A tryptophan on one helix of the damage-inducible protein DinB from Pseudomonas marks this binding site, with a tyrosine, several histidines and charged loops nearby. The binder is a 64-residue minibinder. All structures and binding effects described here are computed, and none is measured.

Target sequence: MCAKNLLHSLYQYKAWSEEALFRCLKAPIAQSFPVEMEKACYWLRHINIVDQLFIARLQGKPEEFDDVVTEQRQDFRQLEEAFTKANQWFVDYTKSVTAAELSDPVAFIFKDGKPGNMTKEQILAHVLSHGLQHRGAVGTILPRDILEGHQDHFTTFLKL

Starting binder: QITYSELFKARNPNASKQRQKQMFFIKLYAEEQGIADDPRFSEEHLASLSDEEIQELYYRFFNP

The two are predicted to dock like this:
């Protein structure tokens, strides 16, 4: 299995997992836990900002965010749509990218002002690991009532 | 209705908006990592740090 095919499968998993998470967060019971939901949404916005920053870097386009976090409230439907859009981009990108392109370096500036230089495959691996880490943390922040039956595992995805 | 972040800012009124944001997210990170009770992340300790020290700590956690 080449790195491209594994990355494509992992981005299909990311999309599936985040979509499933948003279905849990839309359940009426979530309104009973407003503090936990607010904290979870700070991390979800952080995940999505970082995803979008790396999409822009992969495309050679201007970055749309000044920082990797925001205190600004965002309509929950708009946040879900932003996740869907970013995830569709990554799924399409990892489907079409060639193995040769994955070794291409991408230069950028981190938000602390320091230079970054990563290959495309390193960027794609980072986006996956970064998002997974914070989704795991969201899973511990939220009450089990919200996340009942939710299992964020690559093996669960592969069994579908 | 006052949010969790707005309550935090009210307790730190003399800090700049950027410092308030950075301190808030440092605290949120400490909670995520299960270290919220560590004295190094108490509001009192964070308030004692310079702007540069707060920013360095913030980017240690928030530079993905």
């Amino acid at each position: 299995m080449c790195a491209k095919n594994l990355l494509h499968s992992l981005y299909q998993y990311k999309a599936w997992s985040e979509e499933a998470l948003f279905r849990c967060l839309k359940a009426p019971i979530a309104q009973s836990f407003p503090v936990e939901m607010e904290k979870a949404c700070y991390w979800l916005r952080h995940i999505n900002i970082v995803d979008q920053l790396f999409i822009a870097r992969l495309q050679g386009k201007p970055e749309e965010f000044d920082d990797v976090v925001t205190e600004q409230r965002q309509d929950f439907r708009q946040l879900e749509e932003a996740f869907t859009k970013a995830n569709q981009w990554f799924v399409d990108y990892t489907k079409s990218v060639t193995a040769a392109e994955l070794s291409d370096p991408v230069a950028f500036i981190f938000k602390d002002g320091k230079p970054g230089n990563m290959t495309k495959e390193q960027i794609l691996a980072h986006v996956l690991s970064h998002g997974l880490q914070h989704r795991g943390a969201v899973g511990t922040i939220l009450p089990r009532d919200i996340l009942e039956g939710h299992q964020d595992h690559f093996t669960t995805f592969l069994k579908l | 209705q006052i949010t969790y972040s707005e309550l935090f800012k009210a307790r730190n009124p003399n800090a700049s908006k950027q410092r308030q944001k950075q301190m808030f997210f440092i605290k949120l990170y400490a909670e995520e990592q299960g270290i919220a009770d560590d004295p190094r992340f108490s509001e009192e300790h964070l308030a004692s740090l310079s702007d540069e020290e707060i920013q360095e700590l913030y980017y240690r956690f928030f530079n993905p």

Each step makes one or more swaps in the parent, the best binder so far, and is compared with it.

What does p.Pro64Glu do at the binder's tip, where proline rests against the target's His46, Val50, Val68 and His130? The modelled interface deteriorates. Glutamate forms a salt bridge with the target's Arg57, but the binder's neighbouring Asn63 loses its hold on the target's Phe110 and Asp112, which may outweigh the gain.

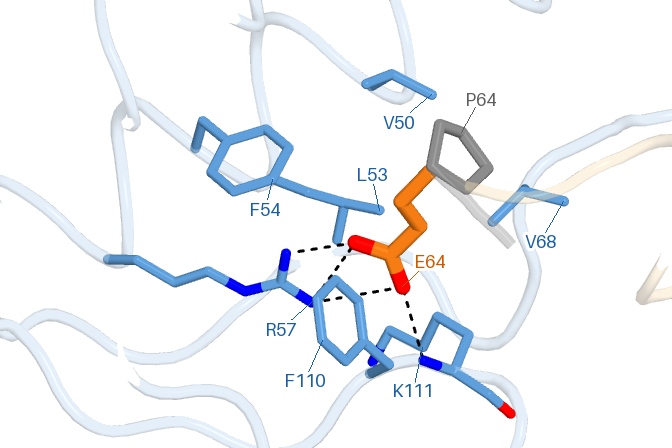
The p.Pro64Glu swap near the target's Val50, Arg57 and Lys111, with the old side chain gray, the new one orange and target residues blue. Throughout, dashed lines are the polar contacts of just the one model drawn; the description keeps to bonds found in a majority of the models.

How do p.Leu28Arg and p.Phe62Glu fare, when leucine touches the target's Lys39, Tyr42 and Trp43, and phenylalanine its Trp43, Val68 and Val69? The pair comes out behind in the prediction. Glutamate hydrogen-bonds to target histidines but abandons the nonpolar contacts, while arginine puts positive charge beside Lys39. Either could be responsible.

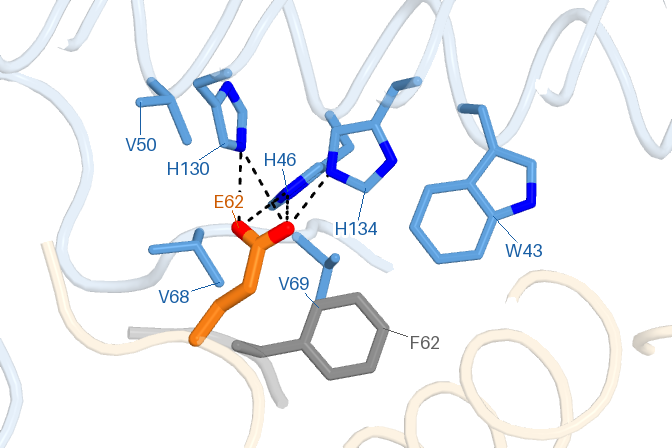
The p.Phe62Glu swap amid the target's Trp43, His46, His130 and His134.

The binder's Lys21 pairs with the target's Asp67 and touches its Glu71, so what follows from p.Lys21Trp? The variant is predicted to bind more weakly. Tryptophan lies against the target's Val69 and Glu71, which apparently does not repay the lost salt bridge on this acidic loop.

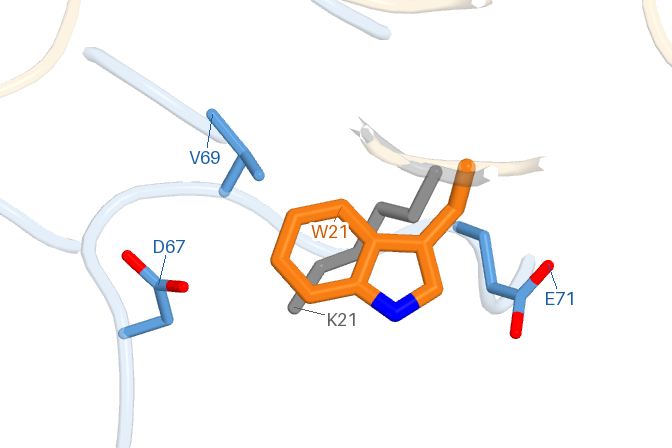
The p.Lys21Trp swap beside the target's Asp67, Val69 and Glu71.

What about p.Glu6Asp, p.Glu31Asn and p.Glu32Asp together? The binder's Glu6 has no steady partner, Glu31 pairs with the target's Lys39, and Glu32 meets the target's Trp43, His134 and Ala137. The modelled interface deteriorates sharply. Asn31 loses the salt bridge, and Asp32 trades its His134 hydrogen bond for one to Trp43. Shorter reach may matter, though no swap is isolated.

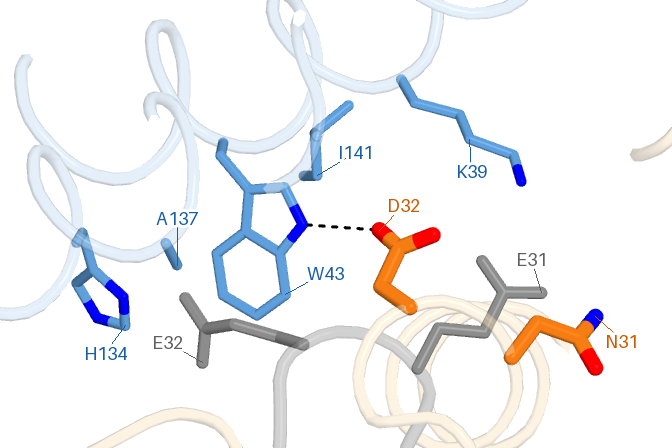
The p.Glu31Asn and p.Glu32Asp swaps near the target's Lys39, Trp43 and His134.

What does p.Phe24Tyr bring to a ring that leans on the target's Tyr42? The swap is predicted to be damaging. Tyrosine keeps the same contact, so the contacts offer no explanation.

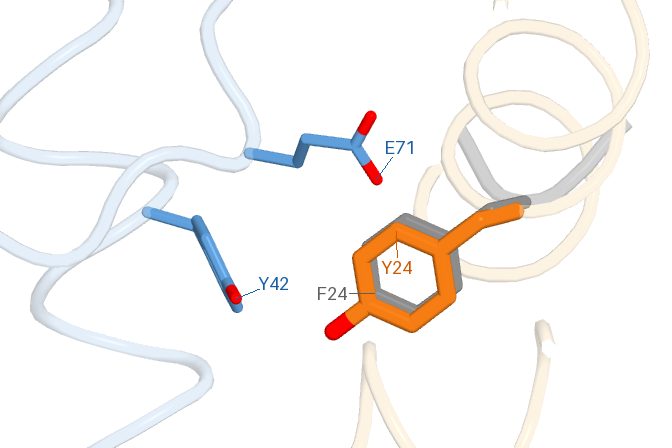
The p.Phe24Tyr swap by the target's Tyr42 and Glu71.

How does p.Glu31Leu fare alone, replacing the salt-bridge partner of the target's Lys39? It comes out far behind in the prediction. Leucine finds no steady contact and nothing else shifts, suggesting that this charge pair matters greatly and may also explain the setback with Asn31.

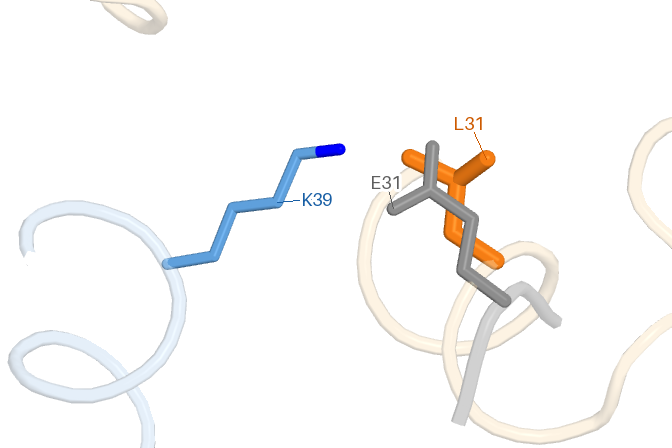
The p.Glu31Leu swap opposite the target's Lys39.

What happens with p.Tyr4Phe and p.Phe24Leu, where the tyrosine touches the target's Lys39 and bonds through its backbone to Glu38, and the phenylalanine meets the target's Tyr42? The pair is predicted to be tolerated, and the parent stays. Phe4 preserves the tyrosine's contacts, so the hydroxyl seems dispensable, while Leu24 only grazes Tyr42.

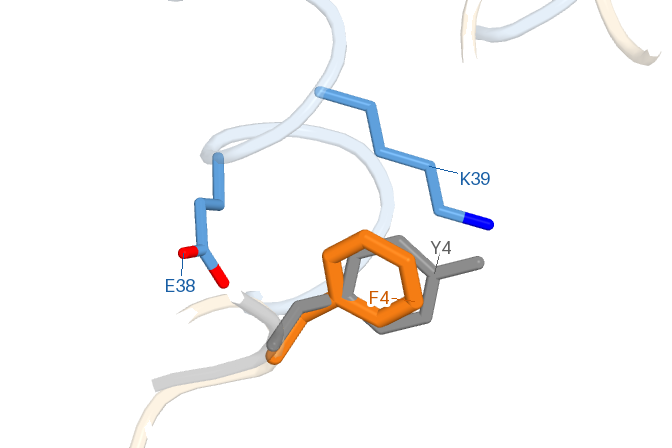
The p.Tyr4Phe swap beside the target's Glu38 and Lys39.

The binder's Ser5 hydrogen-bonds to the target's Tyr42 and, through its backbone, to Glu38. What does p.Ser5Leu do? The modelled interface improves, and this becomes the parent. Leucine keeps the backbone bond and nestles against the target's Tyr42 and Glu71, probably burying more surface than serine can.

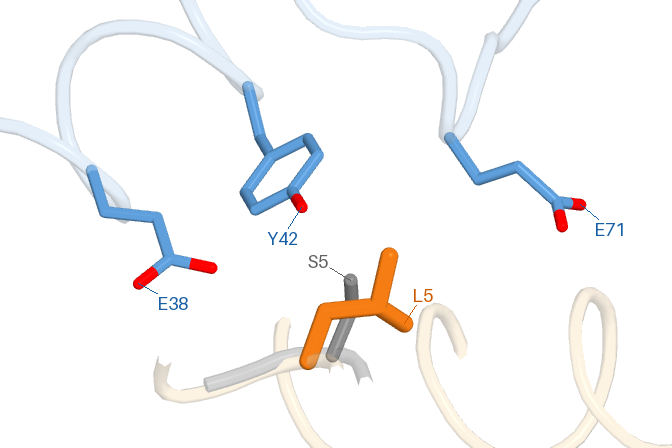
The p.Ser5Leu swap among the target's Glu38, Tyr42 and Glu71.

What comes of p.Phe25Met with p.Tyr58Asp? The phenylalanine spans the target's Tyr42 and its loop from Val69 to Glu71, while the tyrosine touches that loop's Val69 and hydrogen-bonds to Asp67. The variant is predicted to bind much more weakly. Methionine makes only glancing contact, and aspartate turns to the target's Lys111. Uncovering the loop is a plausible cost, though the blame cannot be divided.

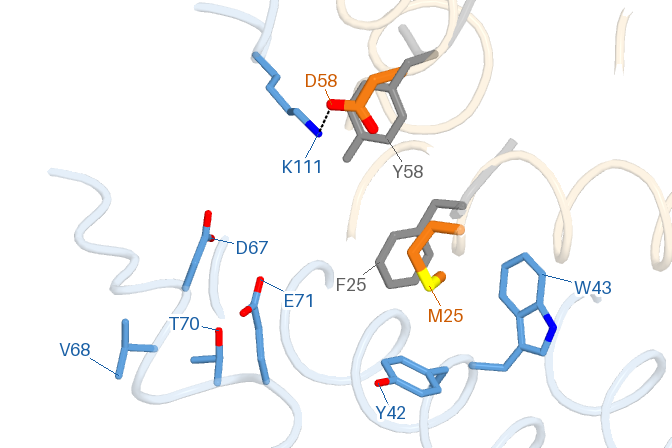
The p.Phe25Met and p.Tyr58Asp swaps around the target's Tyr42, Asp67 and Lys111.

Where do p.Glu32Arg, p.Tyr59Asn and p.Pro64Glu lead? The old glutamate meets the target's Trp43, His134 and Ala137, the tyrosine its Lys111 and Asp112, and the proline its Val50 and neighbours. The prediction is about level, so the parent stays. Arginine keeps the same partners, asparagine retains only Asp112, and Glu64 reaches the target's Arg57. Gains and losses may cancel.

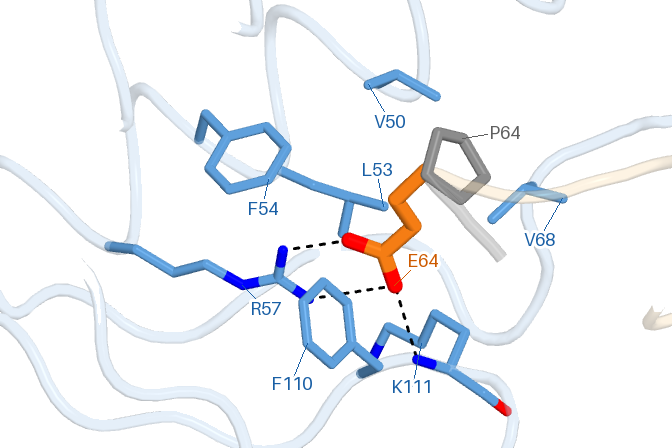
The p.Pro64Glu swap near the target's Phe54, Arg57 and Phe110.

What if those same swaps, p.Glu32Arg and p.Pro64Glu, come instead with p.Arg19Lys, at a position with no steady target contact? The trio comes out ahead in the prediction and is carried forward. Arg32 and Glu64 bind as in the previous model, Lys19 stays free, and the binder's Glu6 gains a salt bridge to the target's Arg73. Keeping the binder's Tyr59 may help, but no swap earns sole credit. Since Glu64 alone falls behind in the starting design, its value appears to depend on context.

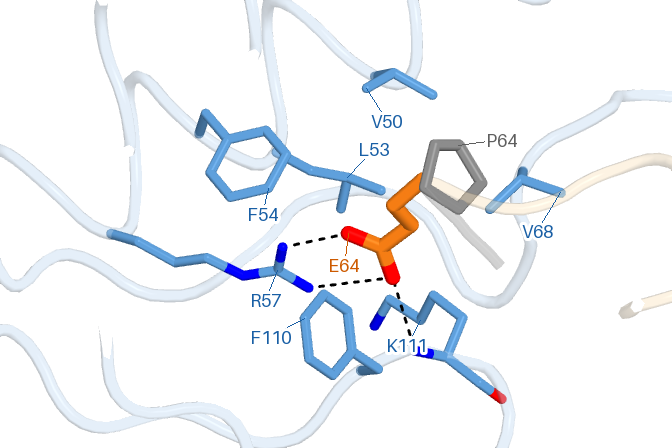
The p.Pro64Glu swap facing the target's Arg57, Val68 and Lys111.

Does p.Ile54Val matter, in a binder helix at a spot with no steady target contact? The modelled interface is essentially unchanged, and the parent is kept. Valine makes no contact either, which likely explains the indifference.

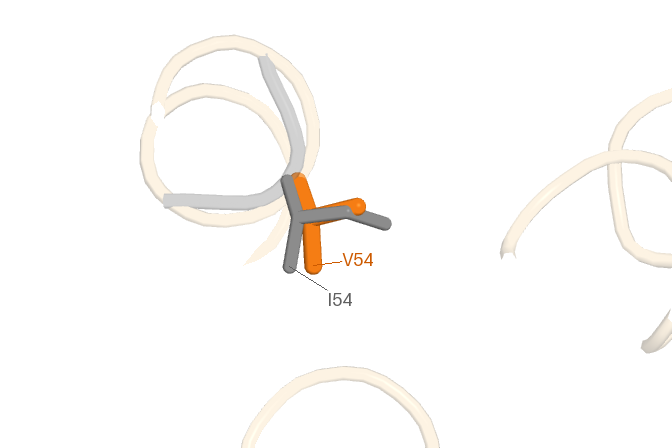
The p.Ile54Val swap, with no target residue close enough to draw.

How do p.Phe24Leu and p.Tyr59Glu fare, replacing one ring against the target's Tyr42 and another that engages its Asp67, Lys111 and Asp112? They are predicted to be tolerated, without displacing the parent. Leucine touches the target's Tyr42 and Glu71, while glutamate merely brushes Asp112. New contacts from the binder's Thr3 and Lys21 may compensate.

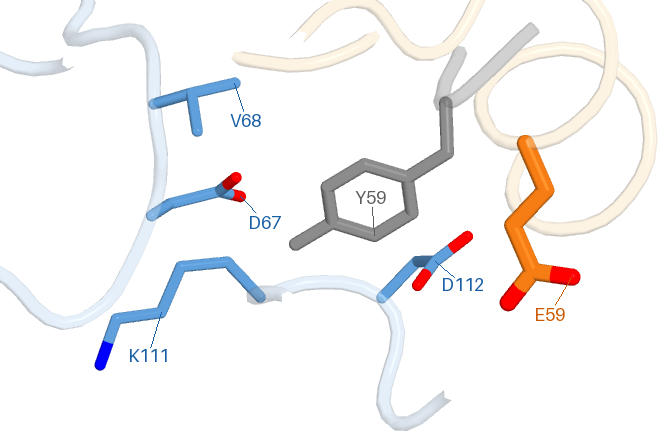
The p.Tyr59Glu swap near the target's Asp67, Lys111 and Asp112.

What is the effect of p.Phe25Ala with p.Phe62Ile, when the first ring touches the target's Tyr42 and Val69, and the second its Trp43, His46 and Val69? The pair is predicted to be advantageous and becomes the parent. Alanine hardly reaches the target, isoleucine keeps Trp43, and the binder's Asn63 gains a backbone hydrogen bond to His46. Less bulk may let the binder settle differently. The result also casts suspicion on p.Tyr58Asp in the earlier pairing with p.Phe25Met.

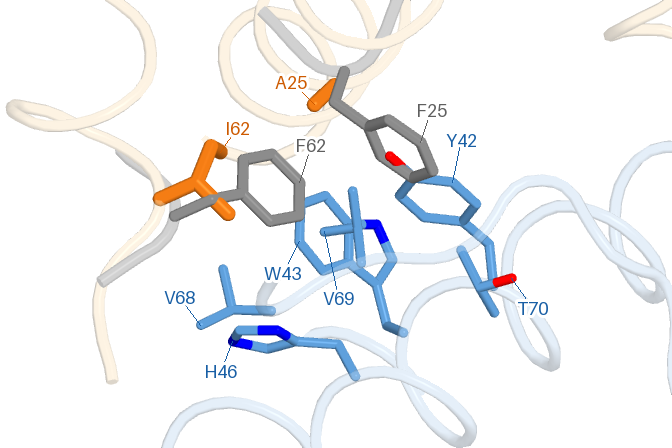
The p.Phe25Ala and p.Phe62Ile swaps around the target's Tyr42, Trp43, His46 and Val69.

What do p.Lys9His and p.Arg32Tyr change, given that lysine pairs with the target's Glu71 and arginine meets its Trp43, His134 and Ala137? The prediction hardly moves, and the parent remains. Histidine hydrogen-bonds to Glu71 and tyrosine keeps arginine's partners, so both seem to be adequate stand-ins.

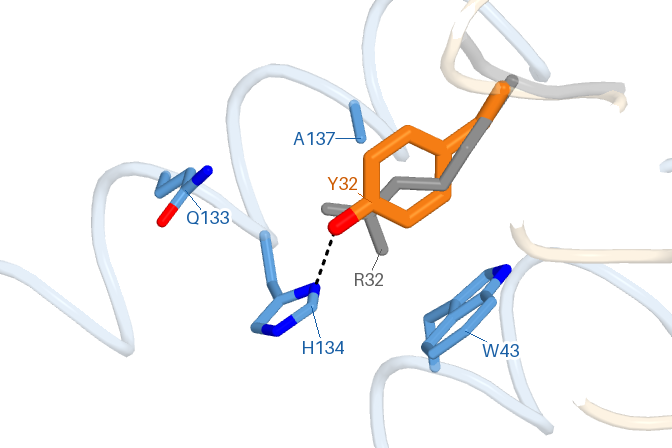
The p.Arg32Tyr swap beside the target's Trp43, His134 and Ala137.

How about p.Tyr29Gly and p.Glu64Asn, where tyrosine lies against the target's Trp43 and glutamate bonds to its Arg57 and Lys111? The modelled interface deteriorates. Glycine leaves Trp43 almost untouched and may loosen the binder's helix, while asparagine loses both bonds. Either swap could account for the decline.

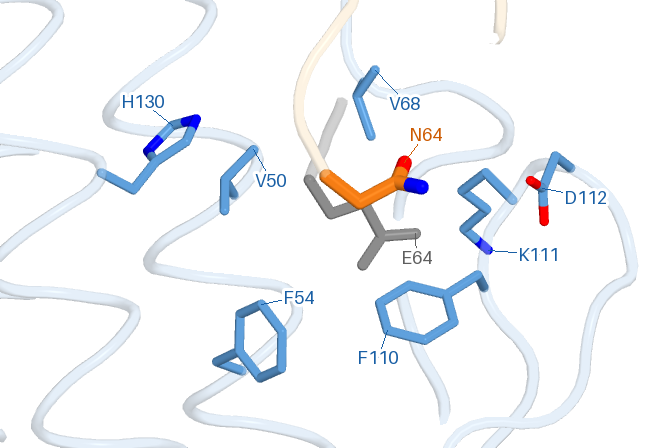
The p.Glu64Asn swap near the target's Val68, Phe110 and Lys111.

What results from p.Tyr59Lys and p.Glu64Ile, with tyrosine now touching only the target's Asp112 and glutamate linked to its Arg57, Lys111 and His126? The variant is predicted to bind more weakly. Lysine still touches Asp112, but isoleucine meets only the target's Val50. The lost polar network is the likelier cause, though it is not isolated.

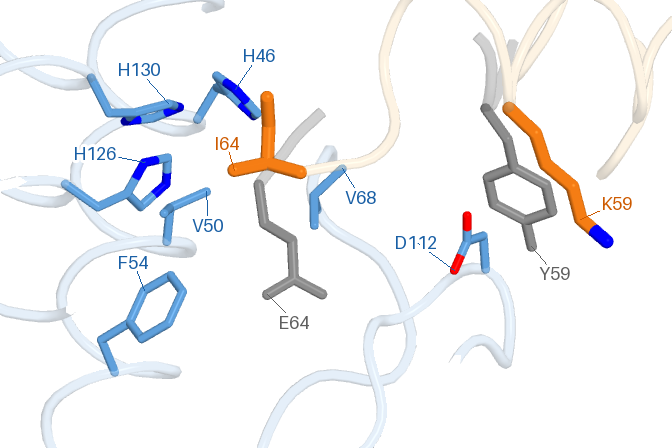
The p.Tyr59Lys and p.Glu64Ile swaps near the target's Val50, Asp112 and His126.

The best design overall carries p.Ser5Leu, p.Arg19Lys, p.Phe25Ala, p.Glu32Arg, p.Phe62Ile and p.Pro64Glu. It comes out far ahead of the start in the prediction, with a confidently modelled interface.

Final binder: QITYLELFKARNPNASKQKQKQMFAIKLYAERQGIADDPRFSEEHLASLSDEEIQELYYRFINE

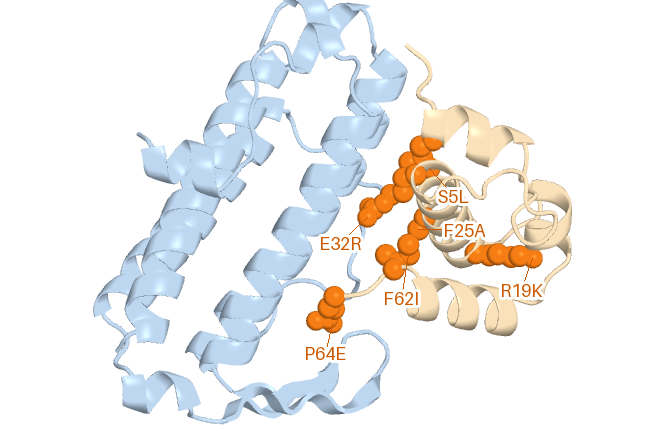
The whole final complex, with the target pale blue, the binder pale orange and side chains that differ from the start as orange spheres.

The predictions favor a binder that covers the target's Tyr42 and Trp43 and matches the charges around them. The clearest support is for binder Glu31 opposite the target's Lys39, Lys21 opposite its Asp67, and leucine at position 5 near its Glu71. Evidence from combined swaps supports keeping binder Leu28 and Tyr29 against Trp43, Tyr58 at Asp67 and, in this background, Glu64 at Arg57. Binder positions 25 and 62 do well with alanine and isoleucine together, position 32 accommodates several long or large polar side chains, and positions 54 and 59 seem forgiving. The predictions argue against tyrosine at position 24, against trading the salt bridges at 21 or 31 for hydrophobic bulk and, less certainly, against positive charge beside the target's Lys39.